Student: The target is a CBS domain-containing protein from the PVC group, possibly just one domain of it.

Its sequence is: MSTPISILLNQKGSRIISVLPSASVADAVRVMIQHRVGSVVVLEDGRMTGIFTERDMLNRVAVSGRTPESIRVEEVMTRHPLTVRPETGVEQVMALFTDRRCRHLPVVDESSGSPVLTGMISIGDVTRWLLESYSAETENLRRYIGAS

The starting 65-residue minibinder is: MKKSIKENRDIYESFFRKQLKVFGPFFSPKSQYLMAKYLADELSDIFGVSYEELYELFESIVDES

Structure prediction before any mutation:
Amino acid sequence: MSTPISILLNQKGSRIISVLPSASVADAVRVMIQHRVGSVVVLEDGRMTGIFTERDMLNRVAVSGRTPESIRVEEVMTRHPLTVRPETGVEQVMALFTDRRCRHLPVVDESSGSPVLTGMISIGDVTRWLLESYSAETENLRRYIGAS
Amino acid sequence: MKKSIKENRDIYESFFRKQLKVFGPFFSPKSQYLMAKYLADELSDIFGVSYEELYELFESIVDES
Repeated sequence: MSTPISILLNQKGSRIISVLPSASVADAVRVMIQHRVGSVVVLEDGRMTGIFTERDMLNRVAVSGRTPESIRVEEVMTRHPLTVRPETGVEQVMALFTDRRCRHLPVVDESSGSPVLTGMISIGDVTRWLLESYSAETENLRRYIGAS
Repeated sequence: MKKSIKENRDIYESFFRKQLKVFGPFFSPKSQYLMAKYLADELSDIFGVSYEELYELFESIVDES
């Protein structure tokens, strides 16, 4: 049985980095830079209306001829992102990253009868977890790489 | 300005071979190359080492399968 991604989310913290749909693309990019993330959740009244990603910036903003200040995030965001559940296994999440060519997946808990956004899992989060798991198996890796 | 992987090449190789063994049964060959690309990118960022050298190493391991 694969490790559920809820374990990874608990270790990284549950803070959800978000913007309003009415925020400018420029503001969303500033938030992404500040928090060192490749995507943000678009929330309104506690509900996820989409995500805005580096890919959206490239594919929908950079080619538009408009300035990022003049575009609202809701105009260019991914409205129906693929999501995973807290109990989804790490192997399944990694497969989704590769099969769907994405780097970020919102984690939605539906166990209470209504969908509740509980976090965001990224390829970076999974990679760091894999490194920690691997380092626990081999003390040499921890010594050389962890010293940075 | 990224460092070469040569000092720790065997460690990166061992790490990636482990991940390929764990994840490989779930991935198509195309997805294995994309995993190699993703992991090389993340490791390059984390450790300040050459992405090109990491991906070349990981790609060669995928090529073996």

Where is the site, and how are candidates compared?

Tutor: The site is mostly helical, spanning parts of target E91 to R103 and I123 to I145. Every structure and effect here is computed, not measured, and rests on how a predictive model rates the interface. Each candidate is made from the best so far, the working design, and compared with it.

Student: Are the binder mutations F15→G and D41→S favourable together?

Tutor: No, they are predicted to be highly unfavourable. Binder F15 rests against target L130, L131 and Y134, while binder D41 forms a salt bridge with target R103. Without those side chains, the binder cannot be placed reliably. Either loss could be responsible.

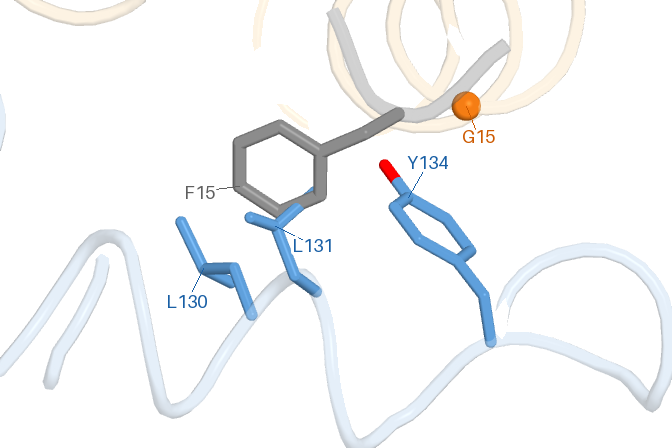
F15→G beside target L130, L131 and Y134, with the old side chain gray, the new one orange and target residues blue. Here and below, any dashes link polar atoms that lie close in one sampled model; a bond that most other predictions lack is treated as absent in the text.

Student: Is the candidate with I11→F and F23→M an improvement?

Tutor: Yes, a large predicted improvement, and it becomes the working design. In the binder's first helix, I11 touches target L141 and Y144, whereas F11 reaches L131, Y134 and L141. Binder M23 keeps target E91 and M94 but drops L130 here. The new ring may fill the hydrophobic surface better, though this pair alone cannot assign credit.

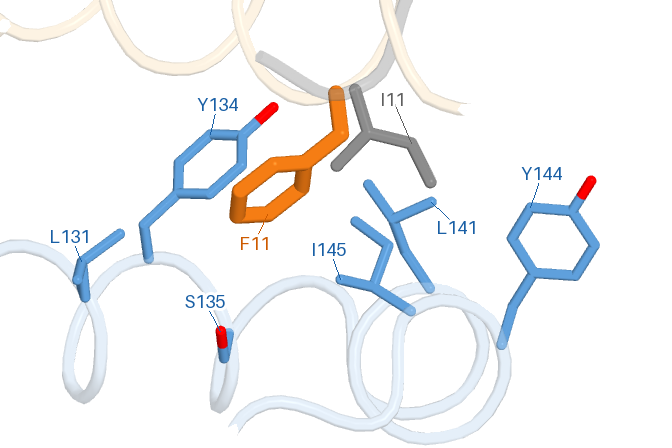
I11→F among target L131, Y134, L141 and Y144.

Student: What does E42→I do to binding?

Tutor: It weakens predicted binding. In the binder's second helix, I42 still meets target I123, G124 and T127, but cannot make glutamate's salt bridge to R103. That charge pairing probably matters, although a few hydrophobic contacts elsewhere also disappear.

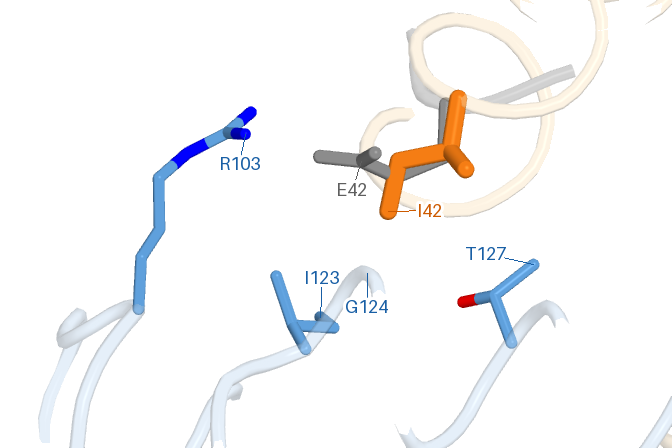
E42→I with target R103, I123, G124 and T127.

Student: Does the L34→V candidate hold the target more tightly?

Tutor: Seemingly yes, as modelled, so V34 joins the working design. Both side chains lie against target T98 and R101 from the second helix. The smaller one may fit more comfortably, but the contacts do not explain the gain.

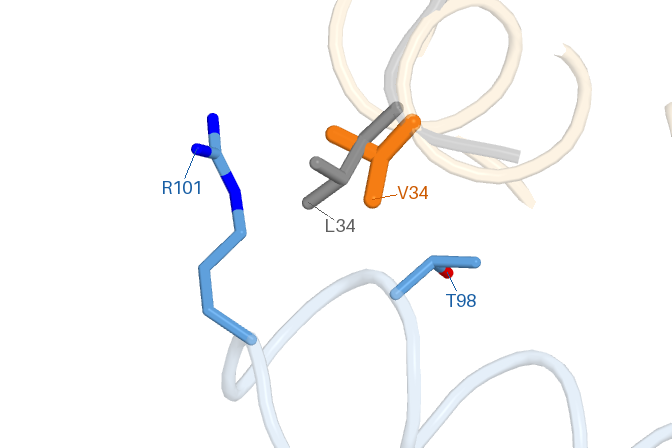
L34→V next to target T98 and R101.

Student: Are M23→F and S65→Q likely to strengthen binding?

Tutor: No, the prediction is neutral, so neither is kept. In the working design, binder M23 touches target E91, M94 and, once again, L130; phenylalanine keeps these and adds V90. Binder position 65, at the chain's end, has no lasting contact either way.

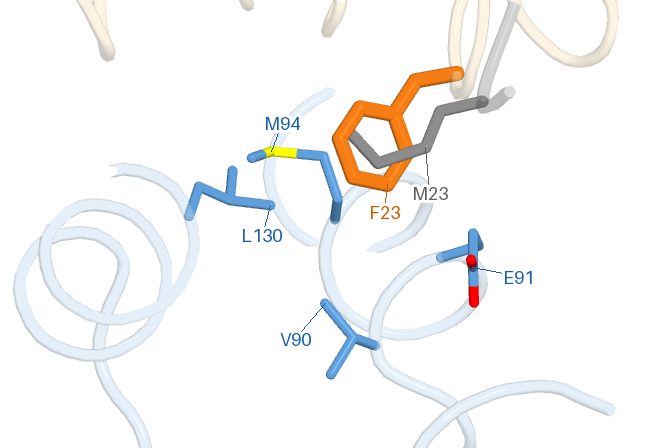
M23→F with target V90, E91, M94 and L130.

Student: What about M35→H with L43→K? Worth it?

Tutor: Probably not; binding is predicted to fall sharply. From the second helix, M35 covers target M94 and L43 covers target L131, but this candidate has no dependable bound arrangement. Burying polar or charged groups against those nonpolar side chains is probably costly, though each mutation's share is unknown.

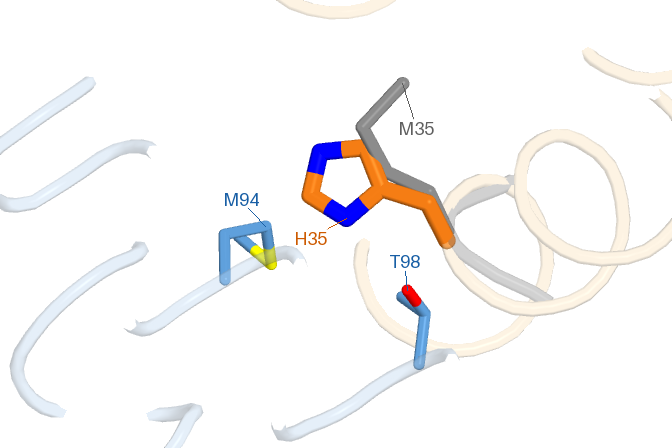
M35→H laid onto the working design's pose, near target M94 and T98.

Student: Is M23→F favourable on its own?

Tutor: It is predicted to be neutral, and M23 stays. Either hydrophobic side chain meets target E91, M94 and L130. Since undoing F23→M costs nothing notable, the earlier paired gain probably comes from I11→F.

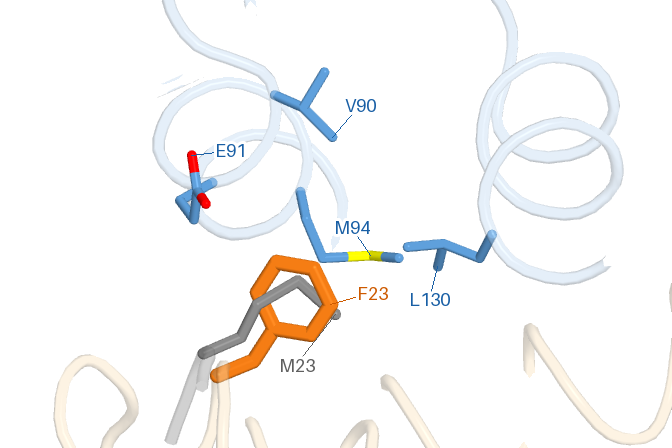
M23→F beside target V90, E91, M94 and L130.

Student: Do N8→Y and Y12→L improve on the working design?

Tutor: No, the computed result is on par. Binder loop position 8 touches target Y144 as either residue, and neither tyrosine nor leucine at binder position 12 engages the target consistently in this background.

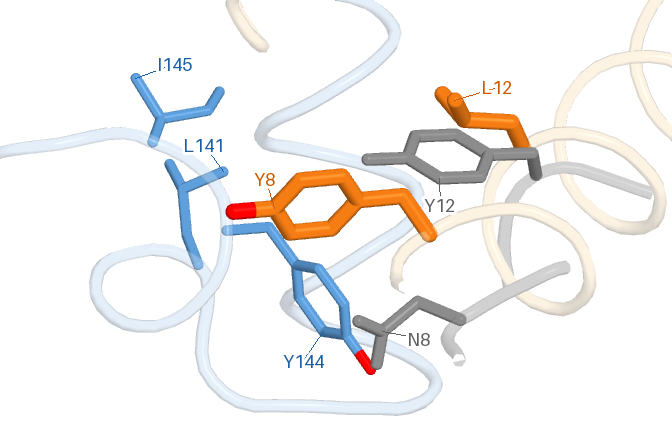
N8→Y and Y12→L near target L141, Y144 and I145.

Student: What does Y38→W do to binding?

Tutor: It is expected to weaken it. Binder Y38, in the second helix, nestles among target F97, T98, R103 and I123. Tryptophan trades F97 for R101, suggesting that the bulkier ring sits differently and suits this spot less well.

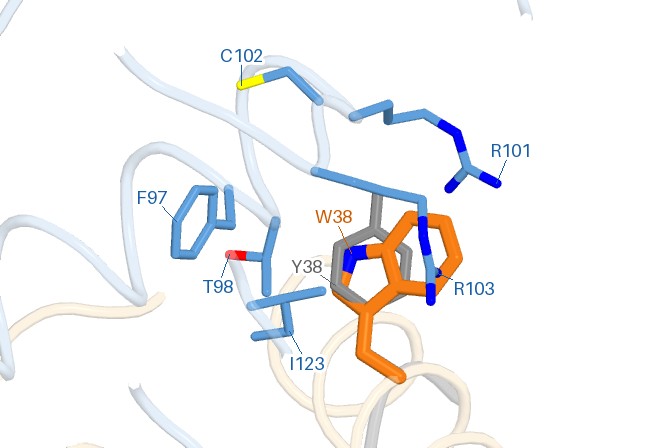
Y38→W among target F97, T98, R101, R103 and I123.

Student: Do Y12→H and G48→Q tighten the hold?

Tutor: Seemingly not; the modelled grip stays similar. Neither binder position 12 in the first helix nor 48 in a loop keeps a regular target contact, before or after, which may explain the tolerance.

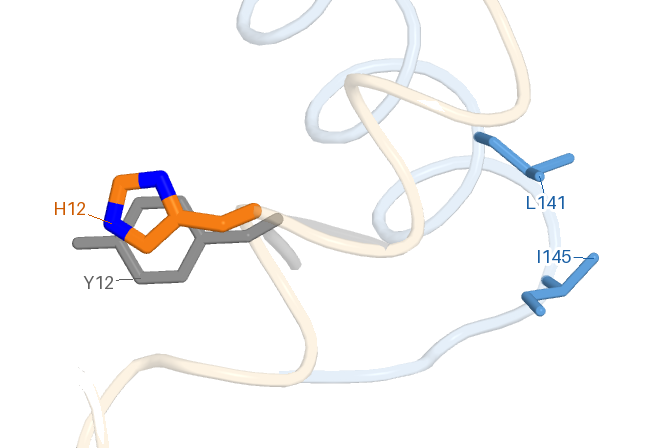
Y12→H near target L141 and I145.

Student: Are V34→H and I46→R likely to strengthen binding?

Tutor: No, they are predicted to weaken it greatly. Binder V34 lies against target T98 and R101, and binder I46, further along the second helix, against target R128 and L131. No convincing complex emerges after the change. Arginine may be repelled by R128, and histidine may fit poorly, but the effects are not separated.

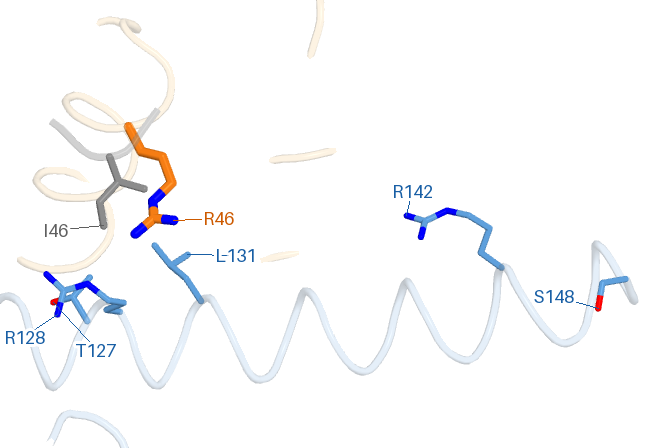
I46→R with target T127, R128 and L131.

Student: Would Y12→K with G48→R be worth it?

Tutor: Probably not; predicted binding drops steeply, and the binder's placement becomes uncertain. Contacts do not explain this, since neither original residue has a stable one. Both positions accept other replacements, so the added positive charge is a possible cause, given the site's arginines.

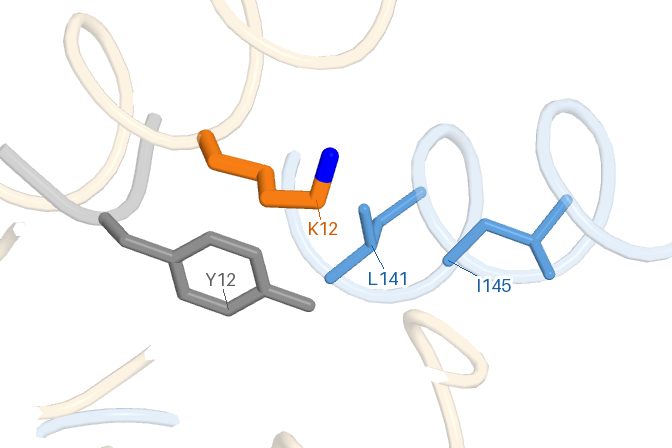
Y12→K near target L141 and I145.

Student: Is K37→E a favourable change?

Tutor: Neither favourable nor harmful, by prediction. Binder K37, in the second helix, has no regular partner, while glutamate forms a salt bridge with target R101. The cost of drawing both charges away from water may offset their attraction.

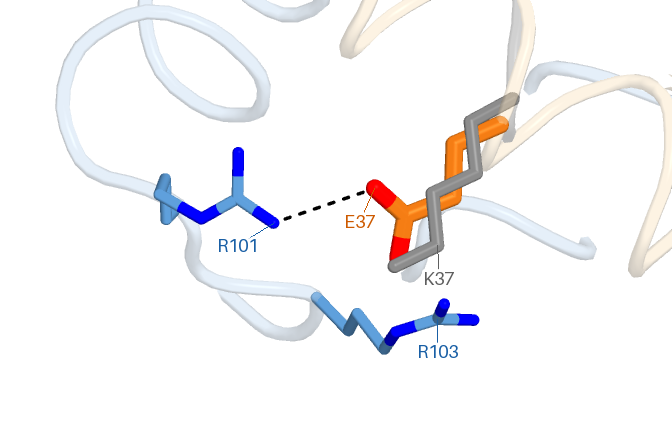
K37→E beside target R101 and R103.

Student: Is the K30→R candidate an improvement?

Tutor: No, it is predicted to be on par. Binder K30, early in the second helix, only grazes target R101. Arginine puts a positive charge close to that same positive residue, so it offers no complementary pairing.

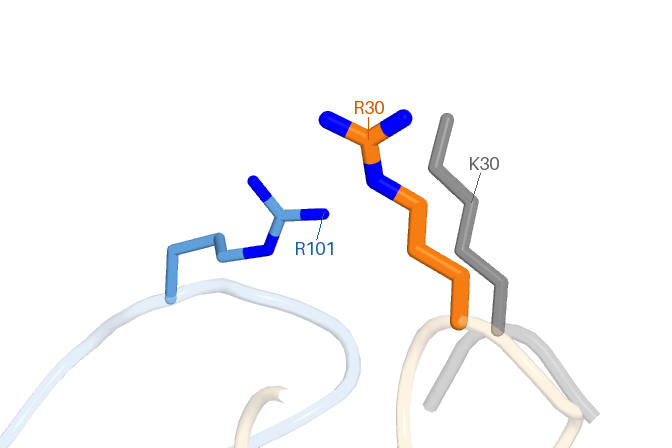
K30→R beside target R101.

Student: What do S31→E and I46→L do to binding?

Tutor: They weaken computed binding severely. Binder S31 hydrogen-bonds to target D99, and binder I46 leans on target R128 and L131; the candidate finds no well-defined position. Glutamate may repel D99, or leucine's different branching may spoil the fit, or both.

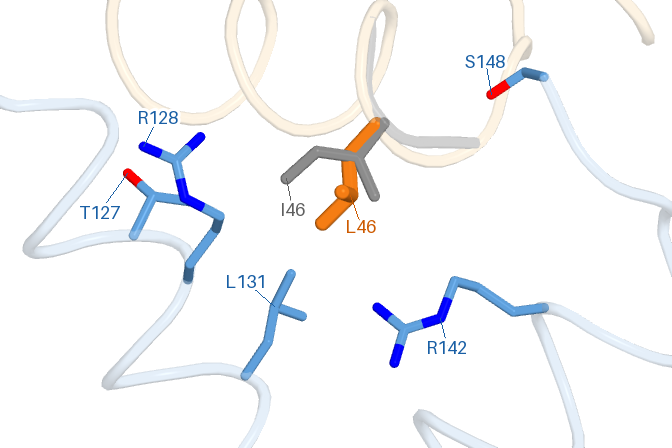
I46→L laid onto the working design's pose, near target T127, R128 and L131.

Student: Does the candidate with K3→R and F11→Y hold on more tightly?

Tutor: Seemingly not; its predicted grip is similar. Binder Y11 keeps the ring's contacts with target L131 and Y134 and adds a hydrogen bond to S135, while binder S14 loses its bond to target Y134. These may cancel. Binder loop position 3 has no persistent contact either way.

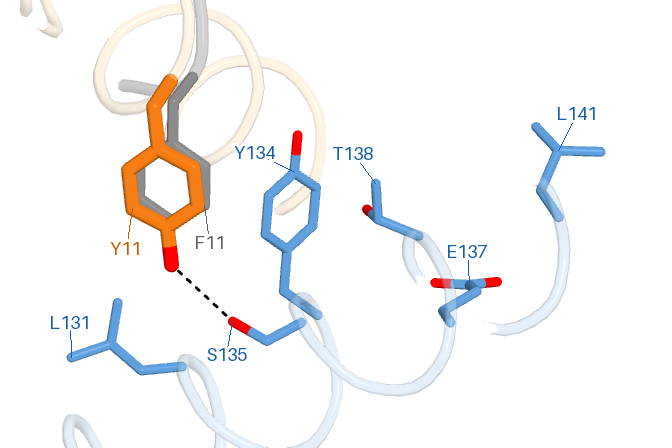
F11→Y with target L131, Y134 and S135.

Student: Are F27→S and Y38→V likely to strengthen binding?

Tutor: No, a large loss is expected. Binder F27, in the loop between the helices, covers target M94, A95 and T98, whereas serine just brushes D99. Binder V38 retains target I123 but gives up F97, T98 and R103. Removing both rings probably leaves this patch poorly covered, though neither mutation can be singled out.

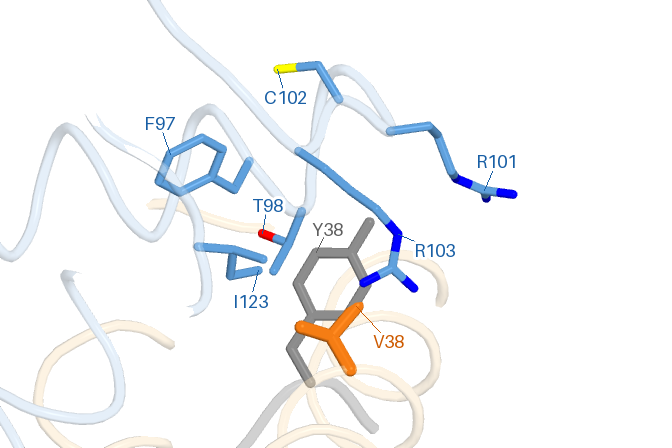
Y38→V among target F97, T98, R103 and I123.

Student: And F15→V, is that worth it?

Tutor: Probably not; binding is predicted to fall a long way. Binder F15 spans target L130, L131 and Y134, and with valine there is no trustworthy placement. Valine is hydrophobic too, so the ring's size and shape seem to matter, consistent with the candidate containing F15→G.

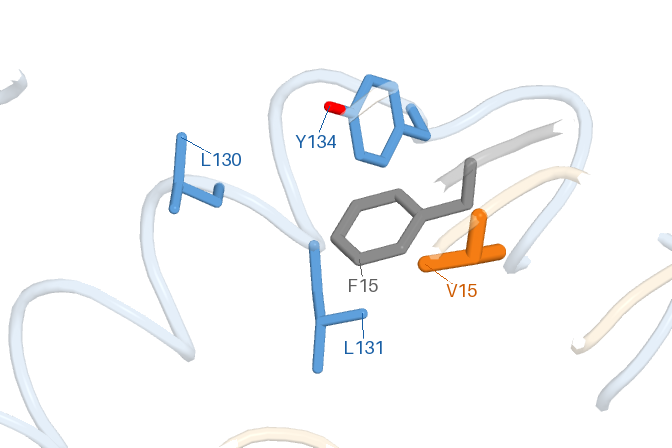
F15→V beside target L130, L131 and Y134.

Student: Which design ranks best overall?

Tutor: The one carrying I11→F, F23→M and L34→V, which has a confidently modelled interface and far better predicted binding than the start.

Its sequence is: MKKSIKENRDFYESFFRKQLKVMGPFFSPKSQYVMAKYLADELSDIFGVSYEELYELFESIVDES

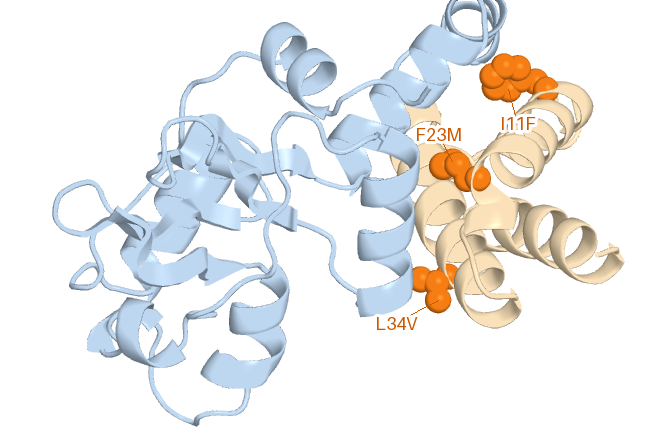
The whole final complex, with the target pale blue, the binder pale orange and the side chains changed by I11→F, F23→M and L34→V as orange spheres.

Student: So what does this target want from a binder?

Tutor: The predictions favour aromatic rings at binder positions 11 and 15, against target L131 and Y134: phenylalanine or tyrosine at 11, and phenylalanine at 15. Around target T98, they prefer binder V34 to leucine and Y38 to tryptophan. Binder position 23 accepts methionine or phenylalanine, and binder E42 is best left paired with target R103.

Paired mutations suggest, less certainly, keeping binder F27, M35, L43 and I46 for hydrophobic cover, S31 for its hydrogen bond and D41 for its salt bridge. The predictions argue against shrinking the interface rings, putting polar groups on nonpolar patches, or making binder positions 12 and 48 both positive. An extra salt bridge or hydrogen bond need not bring any gain.